The target was the UPF0102 protein SAMN04515680_1976 from Actinomycetes.

Target sequence: MAEKDELGRRGEQVAAEWLHENGYTLIDRNWRCPSGELDLVLRHGTTLVFVEVKTRSSLTFGHPFEAITSRKAARLRRLAAAWCREREPGAVAVRIDAIAVTDAWSDRPVVEHLTGIA

Starting antibody Fv, with VH and VL each numbered sequentially: VH: EVQLVQSGAEVKKPGASVKVSCKASGYTFTLYPMHWVRQAPGQGLEWIGYINPQDGTTTYRRKFQGRVTMTADTSTSTVYMELSSLRSEDTAVYYCARLGYTFTGFGYWGQGTLVTVSS VL: DVQVTQSPSSLSASVGDRVTITCRSSQSLPPGSTAGSISWYLHKPGKAPQLLIYETSKRASGVPDRFSGSGSGTDFTLTISSLQPEDFATYYCQQQKVFSSTFGQGTKVEIK

Structure prediction before any mutation:
């Protein structure tokens, strides 16, 4: 398995556990459709939250968490809509979030959570 | 190490109810939904439904709607499946199962609980 | 809902044979999607099912490389390149949706 794939999987697990500890309920993960992939799908209260996870190794020092472009946000909204069509969307609020995980393999990973990016 | 340990075999009369337990260990219990699958003698595997232990929400296969109830006890990391109005065709081995990392296959299974429904 | 049907229902084979089992969905499964993938299980009486293949072609941890999966759309296959004594069992394909799961009816692989 490539080291990059393992780092990404570790970062997603860190994010999932962090969100769980912060009151989120995991519904789905690594959901794919032809136009892309959703990393994590969670519920927070009555809101469905779709979370994009970015994982950085400590070896990539100093790289700031990149701002989500309007193009990335639009793609995530389309993916969220696709997920909801499979679930049969009801009267459910939807939110798109991002999480950056730094030092995912350490004892104390750094988690940054940006709510409502789309 | 993820482990799912189920309660022992049960013998029931038609019309009764049965409640099977599944105790989880080796992972964050409330993070992952717990599924139930059964196999009747001479038949294939049949998915029943799942419960999300975090908030108690459930989804049941329509065939079982109205007869199955799943609950979770977070203090003991245990999921329960209760099946009511038992019939002879409910005789089966009942498994609890958890999806693997990618949520695309059941990577973890309990040992199974034989439920026998006989007059 | 999507139904998945296995072929054959049973087969007889000898140790060392190549075995192919087919899983066909009632509707074309969306390619490149989670709902478009198939998992495969091995099941022996008295034991829990064992995940062999997930996401159509990925081997689960500890599964020997003689097991391989492929397919898309309506047709999926499990191949055992050289059958071993421990491989005589019933095999199931499975399609996992977000809120539901469907298993094939099974394929029994028997010793000849």
């Amino acid at each position: 398995m490539a080291e990059k794939d393992e780092l990404g999987r570790r970062g997603e697990q860190v994010a999932a556990e962090w969100l769980h500890e912060n009151g989120y309920t995991l519904i789905d993960r690594n959901w794919r459709c032809p136009s892309g992939e959703l990393d994590l799908v969670l519920r927070h209260g009555t809101t469905l939250v779709f979370v994009e996870v970015k994982t950085r190794s400590s070896l990539t020092f100093g790289h700031p968490f990149e701002a989500i472009t309007s193009r990335k946000a639009a793609r995530l909204r389309r993916l969220a809509a696709a997920w909801c069509r499979e679930r049969e969307p009801g009267a459910v609020a939807v939110r798109i979030d991002a999480i950056a995980v730094t030092d995912a393999w350490s004892d104390r990973p750094v988690v940054e959570h940006l709510t409502g990016i789309a | 190490e993820v482990q799912l340990v189920q309660s022992g075999a049960e013998v029931k009369k038609p019309g009764a109810s049965v409640k099977v337990s599944c105790k989880a260990s080796g992972y964050t219990f409330t993070l992952y939904p717990m599924h139930w699958v059964r196999q009747a003698p001479g038949q294939g595997l049949e998915w029943i439904g799942y419960i999300n232990p975090q908030d108690g929400t459930t989804t049941y296969r329509r065939k079982f709607q109205g007869r199955v109830t799943m609950t979770a006890d977070t203090s003991t990391s245990t999921v329960y499946m209760e099946l009511s109005s038992l019939r002879s065709e409910d005789t089966a081995v009942y498994y609890c199962a958890r999806l693997g990392y990618t949520f695309t296959g059941f990577g973890y299974w309990g040992q199974g609980t034989l439920v026998t429904v006989s007059s | 809902d999507v139904q998945v049907t296995q072929s054959p229902s049973s087969l007889s084979a000898s140790v060392g044979d190549r075995v192919t089992i087919t899983c066909r969905s009632s509707q074309s499964l969306p390619p490149g999607s989670t709902a478009g993938s198939i998992s495969w299980y091995l099941h022996k009486p008295g034991k829990a099912p064992q995940l062999l293949i997930y996401e159509t072609s990925k081997r689960a941890s500890g599964v020997p490389d003689r097991f391989s999966g492929s397919g898309s759309g309506t047709d999926f296959t499990l191949t055992i390149s050289s059958l071993q004594p421990e491989d005589f069992a019933t095999y199931y394909c499975q399609q996992q949706k977000v809120f539901s799961s469907t298993f094939g009816q099974g394929t029994k692989v028997e010793i000849k």

All structures and outcomes here were computed from predicted interfaces, not measured.

For the VH D55→W / VL P31→M candidate, the predicted strength of binding shrank sharply relative to the start. VH D55, in CDR-H2, had formed a salt bridge with target R43, while VL P31, in CDR-L1, had only grazed target P34. The candidate could not be placed reliably on the target. Trading a charge partner for a bulky indole was a plausible cause, but the methionine's share was unknown. The start remained the working design.

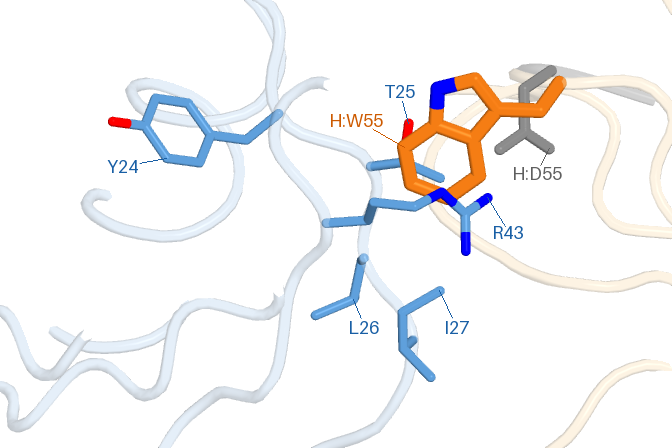
VH D55→W is overlaid on the earlier pose near target T25, I27 and R43, with the old side chain gray, the new one orange and target residues blue. In every panel, a dashed line is a polar contact in that particular model; the discussion ignores those that don't recur across predictions.

The predicted verdict on VH Y101→Q / VH F103→Y was a large setback. In CDR-H3, VH Y101 had lain against target R9 and R29 and hydrogen-bonded to them and to E12, while VH F103 had covered the target strand from L26 to R29. No dependable pose emerged. Either losing a ring beside the arginines or pressing a hydroxyl against the strand could have been responsible.

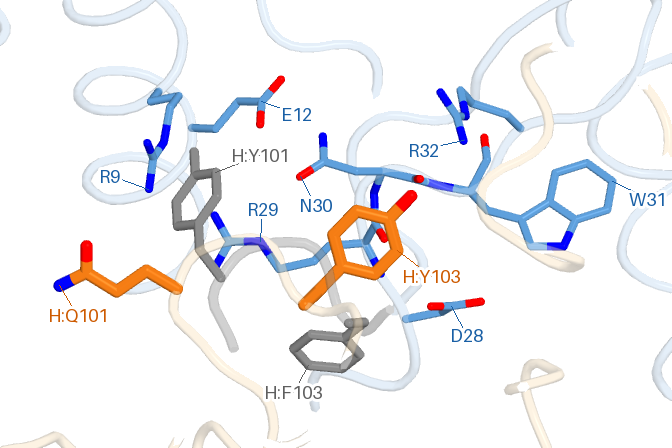
VH Y101→Q / VH F103→Y is overlaid on the earlier pose beside target R9, E12, D28 and R29.

Under VH T30→H, interaction with the target was predicted to be strongly disfavoured. This CDR-H1 threonine had hydrogen-bonded to H20 on a target helix, and with histidine the binder's placement became uncertain. Histidine can also form hydrogen bonds, so the result suggested that the size and geometry of the small hydroxyl side chain mattered.

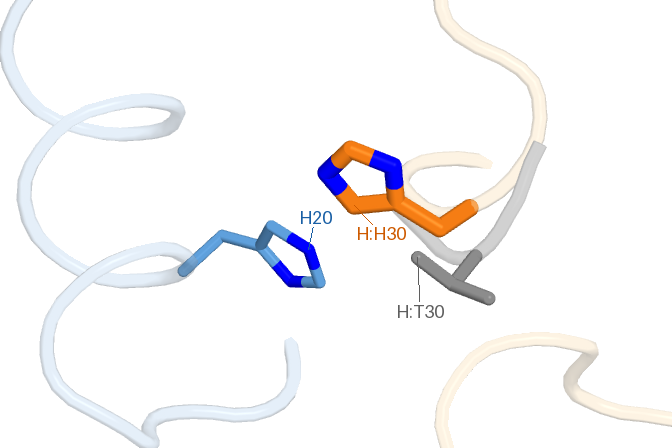
VH T30→H is shown next to target H20.

When VH Y101→F / VL T34→P was made, the binder was expected to bind far worse. Phenylalanine removed the hydroxyl from the ring beside target R9 and E12. VL T34, in CDR-L1, had rested against target W31 and made a backbone-to-backbone hydrogen bond with target R32. Proline lacks an amide hydrogen and restricts the backbone, which might have disrupted that pairing, but there was no trustworthy pose, and this candidate alone could not separate the changes.

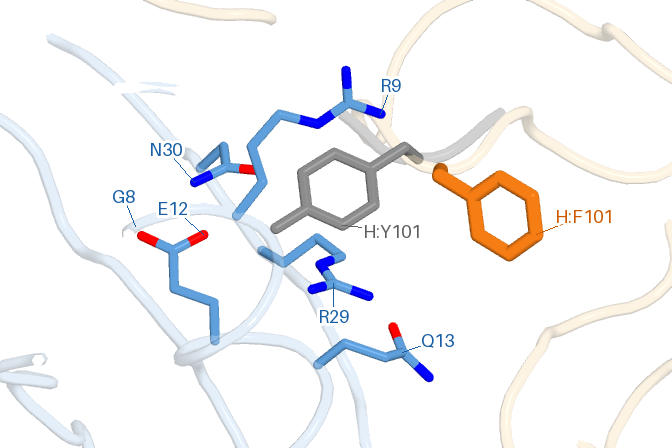
VH Y101→F is overlaid on the earlier pose near target R9, E12 and R29.

Following VH Y101→F alone, the target was predicted to be bound better than by the working design. The hydrogen bonds to target E12 and the R9 backbone disappeared, yet the ring packed against R9, E12 and R29, and the binder's backbone still bonded to target R29. Aromatic packing apparently sufficed in this setting, which pointed to the proline as the liability in the previous pair. The change was carried forward.

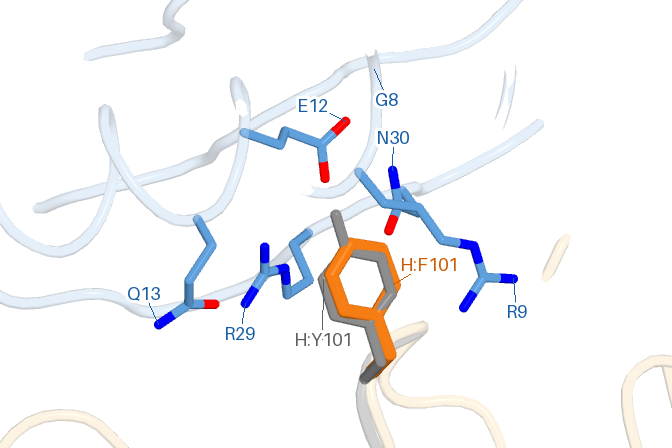
VH Y101→F is shown among target R9, E12, Q13 and R29.

Compared with the new working design, VH N52→K produced much looser predicted binding. The CDR-H2 asparagine had only brushed target T25 and L26, and the lysine candidate had no reliable placement. Such slight contact did not explain so large a loss, although a longer, charged side chain may have been hard to accommodate.

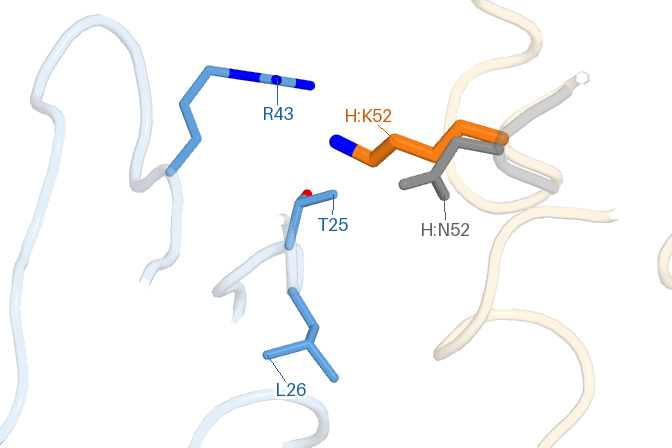
VH N52→K is overlaid on the earlier pose near target T25, L26 and R43.

For VH F103→L / VL T34→S, the computed strength of binding fell steeply. VH F103 had packed against target L26, D28 and R29, and VL T34 had met target W31 and the R32 backbone. Leucine gave up the flat ring and serine a methyl group, so thinner packing was a reasonable inference. With no credible pose, neither change could be singled out.

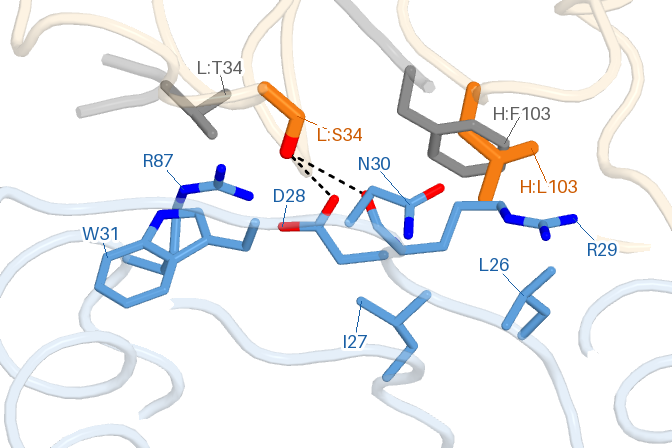
VH F103→L / VL T34→S is shown with target L26 through W31 and R87.

VH Y50→F / VL F99→L amounted to a predicted setback. Both positions faced target R87: VH Y50 skimmed it from CDR-H2, and VL F99 lay against it from CDR-L3. The loss of the hydroxyl or of the ring might have weakened that contact, but the new pose was too uncertain to tell.

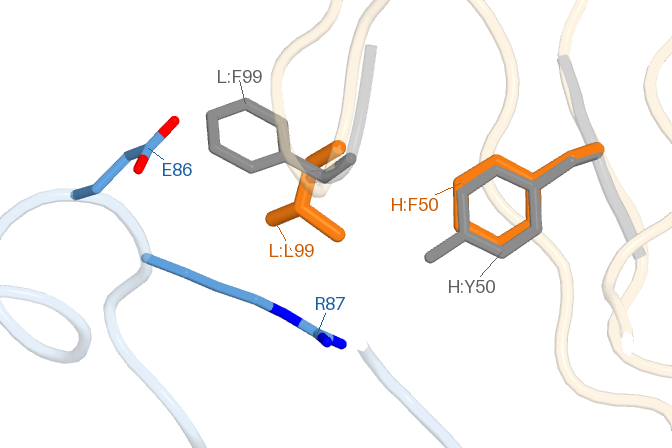
VH Y50→F / VL F99→L is overlaid on the earlier pose beside target E86 and R87.

Under VH T102→N / VL F99→K, the modelled interaction was favoured. In CDR-H3, asparagine kept the packing against target N30 and added a hydrogen bond to it, as suits two amides. VL K99 left target R87 and only grazed P89.

The whole pose also shifted. VH Q54 gained packing and a hydrogen bond at target H20, and VH F103 reached target I27. Meanwhile VH L31 left target E17, and the hydrogen bonds from VH Y32 to target Q13 and from the VH F101 backbone to target R29 were lost. The gain could have come from either change or from the reseating. This candidate became the working design.

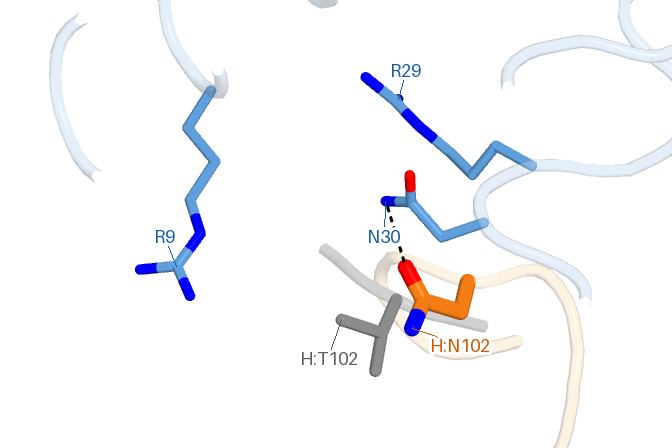
VH T102→N is shown near target R9, R29 and N30.

With VH F101→Y / VH G105→S in place, the binder was expected to bind about equally well. VH F101 had by now packed only against target R29. Tyrosine recovered packing against target R9 and hydrogen bonds with R9, E12 and R29, while CDR-H3 position 105 made no lasting contact in either form. VL T34 gained packing against target W31 and VL E55 a salt bridge to target R32, but VH F103 lost target R29. The added contacts brought no clear advantage, and the pair was not kept.

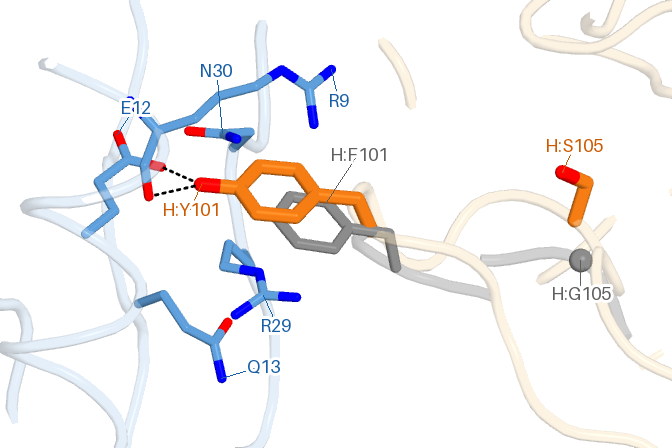
VH F101→Y / VH G105→S is shown with target R9, E12 and R29.

Following VH F103→Y / VL S37→K, the target was predicted to be bound far worse than by the working design. VH F103 had spanned target L26 to R29, and VL S37, in CDR-L1, had lightly touched target E86 and R87. No reliable pose was found. Burial of the new hydroxyl or crowding by lysine were both possible. Every replacement of VH F103 had fared badly, though always alongside another change.

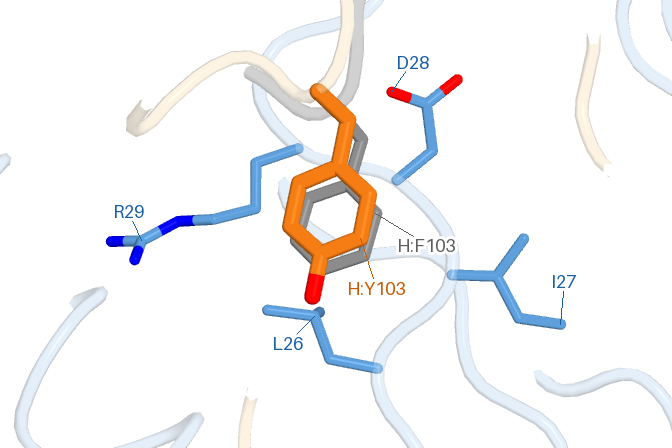
VH F103→Y is shown against target L26, I27, D28 and R29.

Set against the working design, VL S33→Y gave looser predicted binding. The CDR-L1 serine had scarcely reached target E86, whereas tyrosine packed against target W31, C33, P34 and E86. Elsewhere, VH T57 gained a hydrogen bond to target R43 and VH N102 lost its bond to target N30. The larger ring may have disturbed the fit farther away, but the contacts gave no clear explanation.

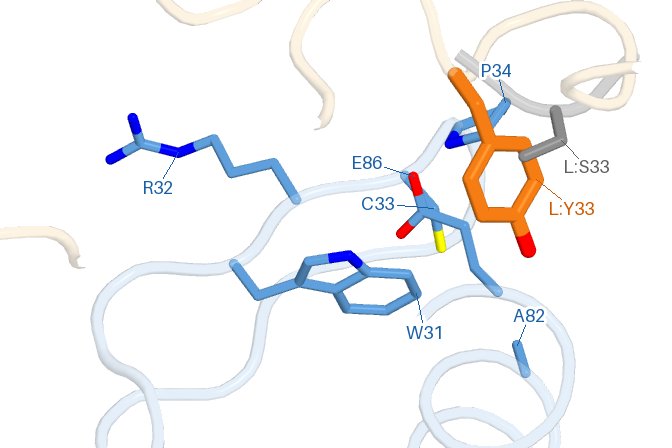
VL S33→Y is shown with target W31, C33, P34 and E86.

For VL K97→R, predicted binding weakened greatly. The CDR-L3 lysine had hydrogen-bonded to the backbone of target E86 and lain along R87 and E88, while arginine held no persistent contact. VL V98 also lost target P89, VH D55 its salt bridge to target R43, and VH Q54 its bond to the target H20 backbone. A new salt bridge from VL E55 to target R32 did not compensate. Since the charge was unchanged, the site probably depended on lysine's slimmer shape.

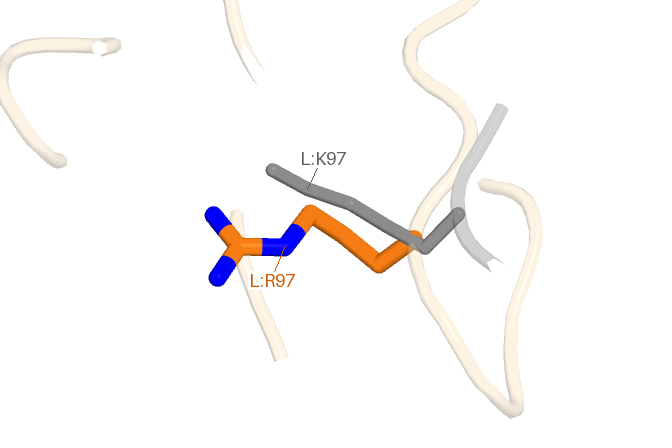
VL K97→R is shown with the old binder overlaid on the new pose and no target residue near enough to draw.

The computed result for VL A35→K was a setback. In CDR-L1, alanine had nestled against target W31 and E86, but lysine only skirted E86 and R87. VH T28 gained a hydrogen bond to target E17, while VH Q54 lost its bond to the target H20 backbone. A close fit by a methyl group seemed more useful here than a positive charge near the glutamate.

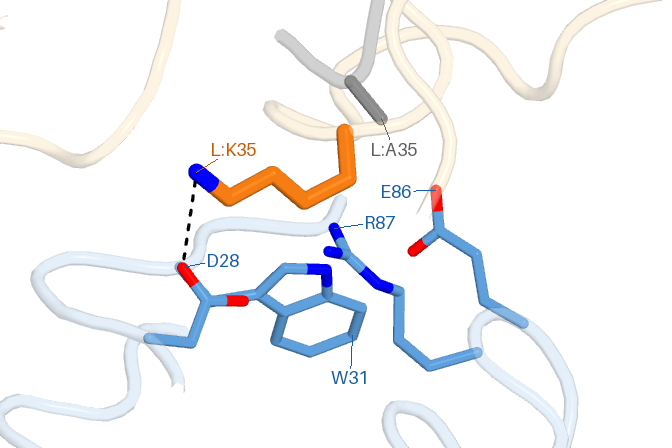
VL A35→K is shown near target W31, E86 and R87, with the old binder overlaid on the new pose.

Under VH L31→Q / VL V98→K, the predicted interaction was heavily disfavoured. VH L31, in CDR-H1, had packed against target H20 and L26. VL V98, in CDR-L3, had sat among target I27, W83, R87 and P89, with its backbone bonded to that of R87. The candidate could not be placed with confidence. Both changes put polar groups into nonpolar contacts, and lysine may also have been repelled by target R87, but their effects were not separated.

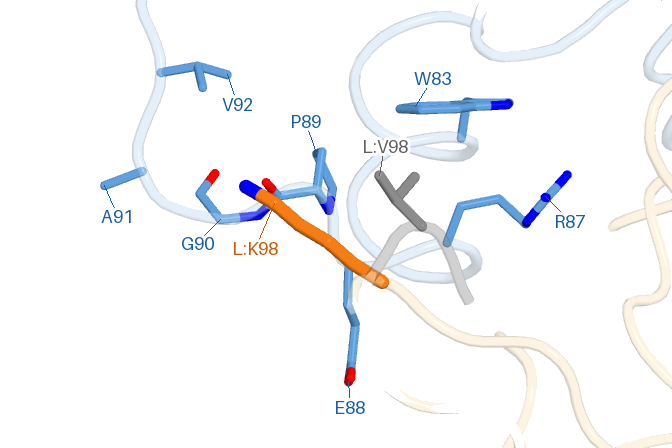
VL V98→K is overlaid on the earlier pose among target W83, R87, E88 and P89.

When VH F101→Y / VL L29→S was made, the binder was predicted to bind better. Tyrosine kept the packing against target R29 and added a hydrogen bond to E12 and a backbone bond to R29. In CDR-L1, leucine's packing against target E86 gave way to a glancing contact between serine and target R85. VH Q54 lost its bond to the target H20 backbone.

Tyrosine had earlier trailed phenylalanine and had been neutral alongside VH G105→S, so VL S29 may have contributed, although it was never tested alone. Both changes entered the working design.

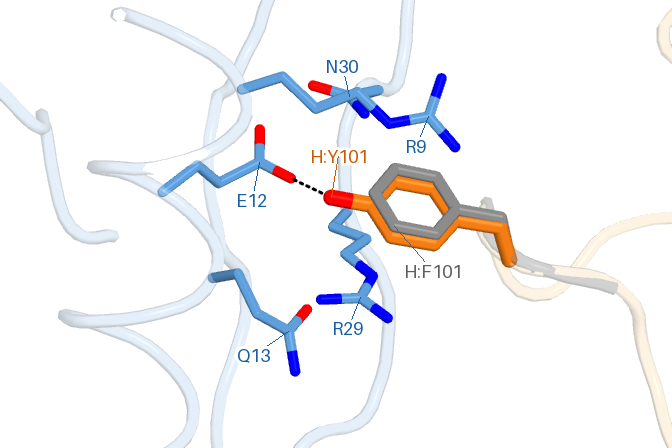
VH F101→Y is shown beside target R9, E12, Q13 and R29.

Following VH T28→L / VH N102→T, the target was predicted to be bound better than by the working design. VH T28, in CDR-H1, had held no stable contact, and leucine just reached target H20. At VH 102, packing against target N30 became light contact with D28, R29 and N30. VH Q54 regained its bond to the target H20 backbone. The local contacts explained little, and a subtle improvement in seating was only a possibility. Both changes were kept.

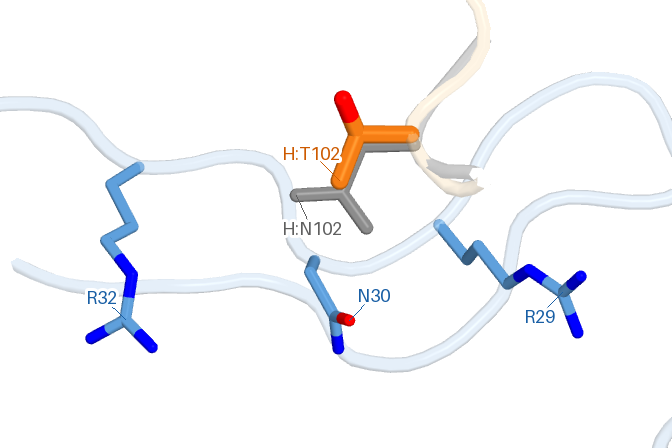
VH N102→T is shown near target R29, N30 and R32.

That candidate was the best overall, with far better predicted binding than the start. Because VH 101 and 102 had returned to their starting residues, its net changes were VH T28→L / VL L29→S / VL F99→K.

Final design: VH: EVQLVQSGAEVKKPGASVKVSCKASGYLFTLYPMHWVRQAPGQGLEWIGYINPQDGTTTYRRKFQGRVTMTADTSTSTVYMELSSLRSEDTAVYYCARLGYTFTGFGYWGQGTLVTVSS VL: DVQVTQSPSSLSASVGDRVTITCRSSQSSPPGSTAGSISWYLHKPGKAPQLLIYETSKRASGVPDRFSGSGSGTDFTLTISSLQPEDFATYYCQQQKVKSSTFGQGTKVEIK

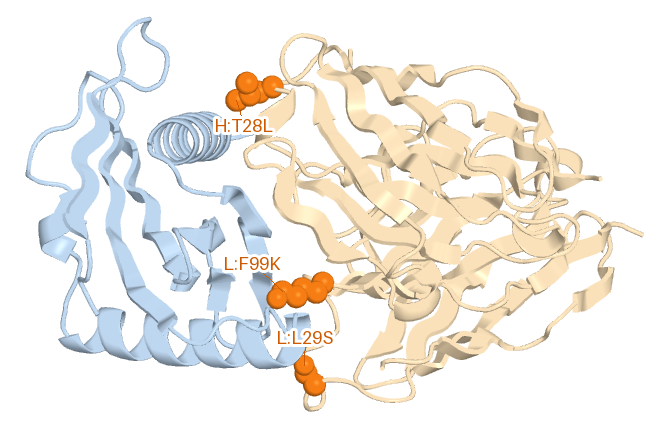
The final complex is shown with the target pale blue, the binder pale orange and the side chains that differ from the start as orange spheres.

Overall, the predictions favoured aromatic residues in CDR-H3: phenylalanine at VH 103 over target L26, I27 and D28, and a ring at VH 101 against target R9 and R29. Whether tyrosine or phenylalanine served better at VH 101 appeared to depend on the surrounding design. Around target H20, the favoured arrangement combined a small hydrogen-bonding VH T30, a nonpolar VH L31 and the amide of VH Q54, which also bonded to target Y24 and T25. VH Y32 bonded to target R29, though neither it nor VH Q54 was varied.

On the VL side, CDR-L3 carried the final interface. The predictions favoured lysine over arginine at VL 97, where it bonded to the target E86 backbone and formed a salt bridge with E88. They also retained a compact, nonpolar VL V98 among target I27, W83, R87 and P89. VL K58 remained close to the like charge of target R32, a possible liability that went untested.

The predictions argued against histidine at VH 30, lysine at VH 52 or VL 35, tyrosine at VL 33 and, by inference, proline at VL 34. Paired changes also gave reason for caution in replacing VH F103, adding bulk at VH 55, or making VH L31 or VL V98 polar. Extra local contacts did not reliably improve predicted binding, and the favoured designs seemed to be those that kept VH and VL well seated together.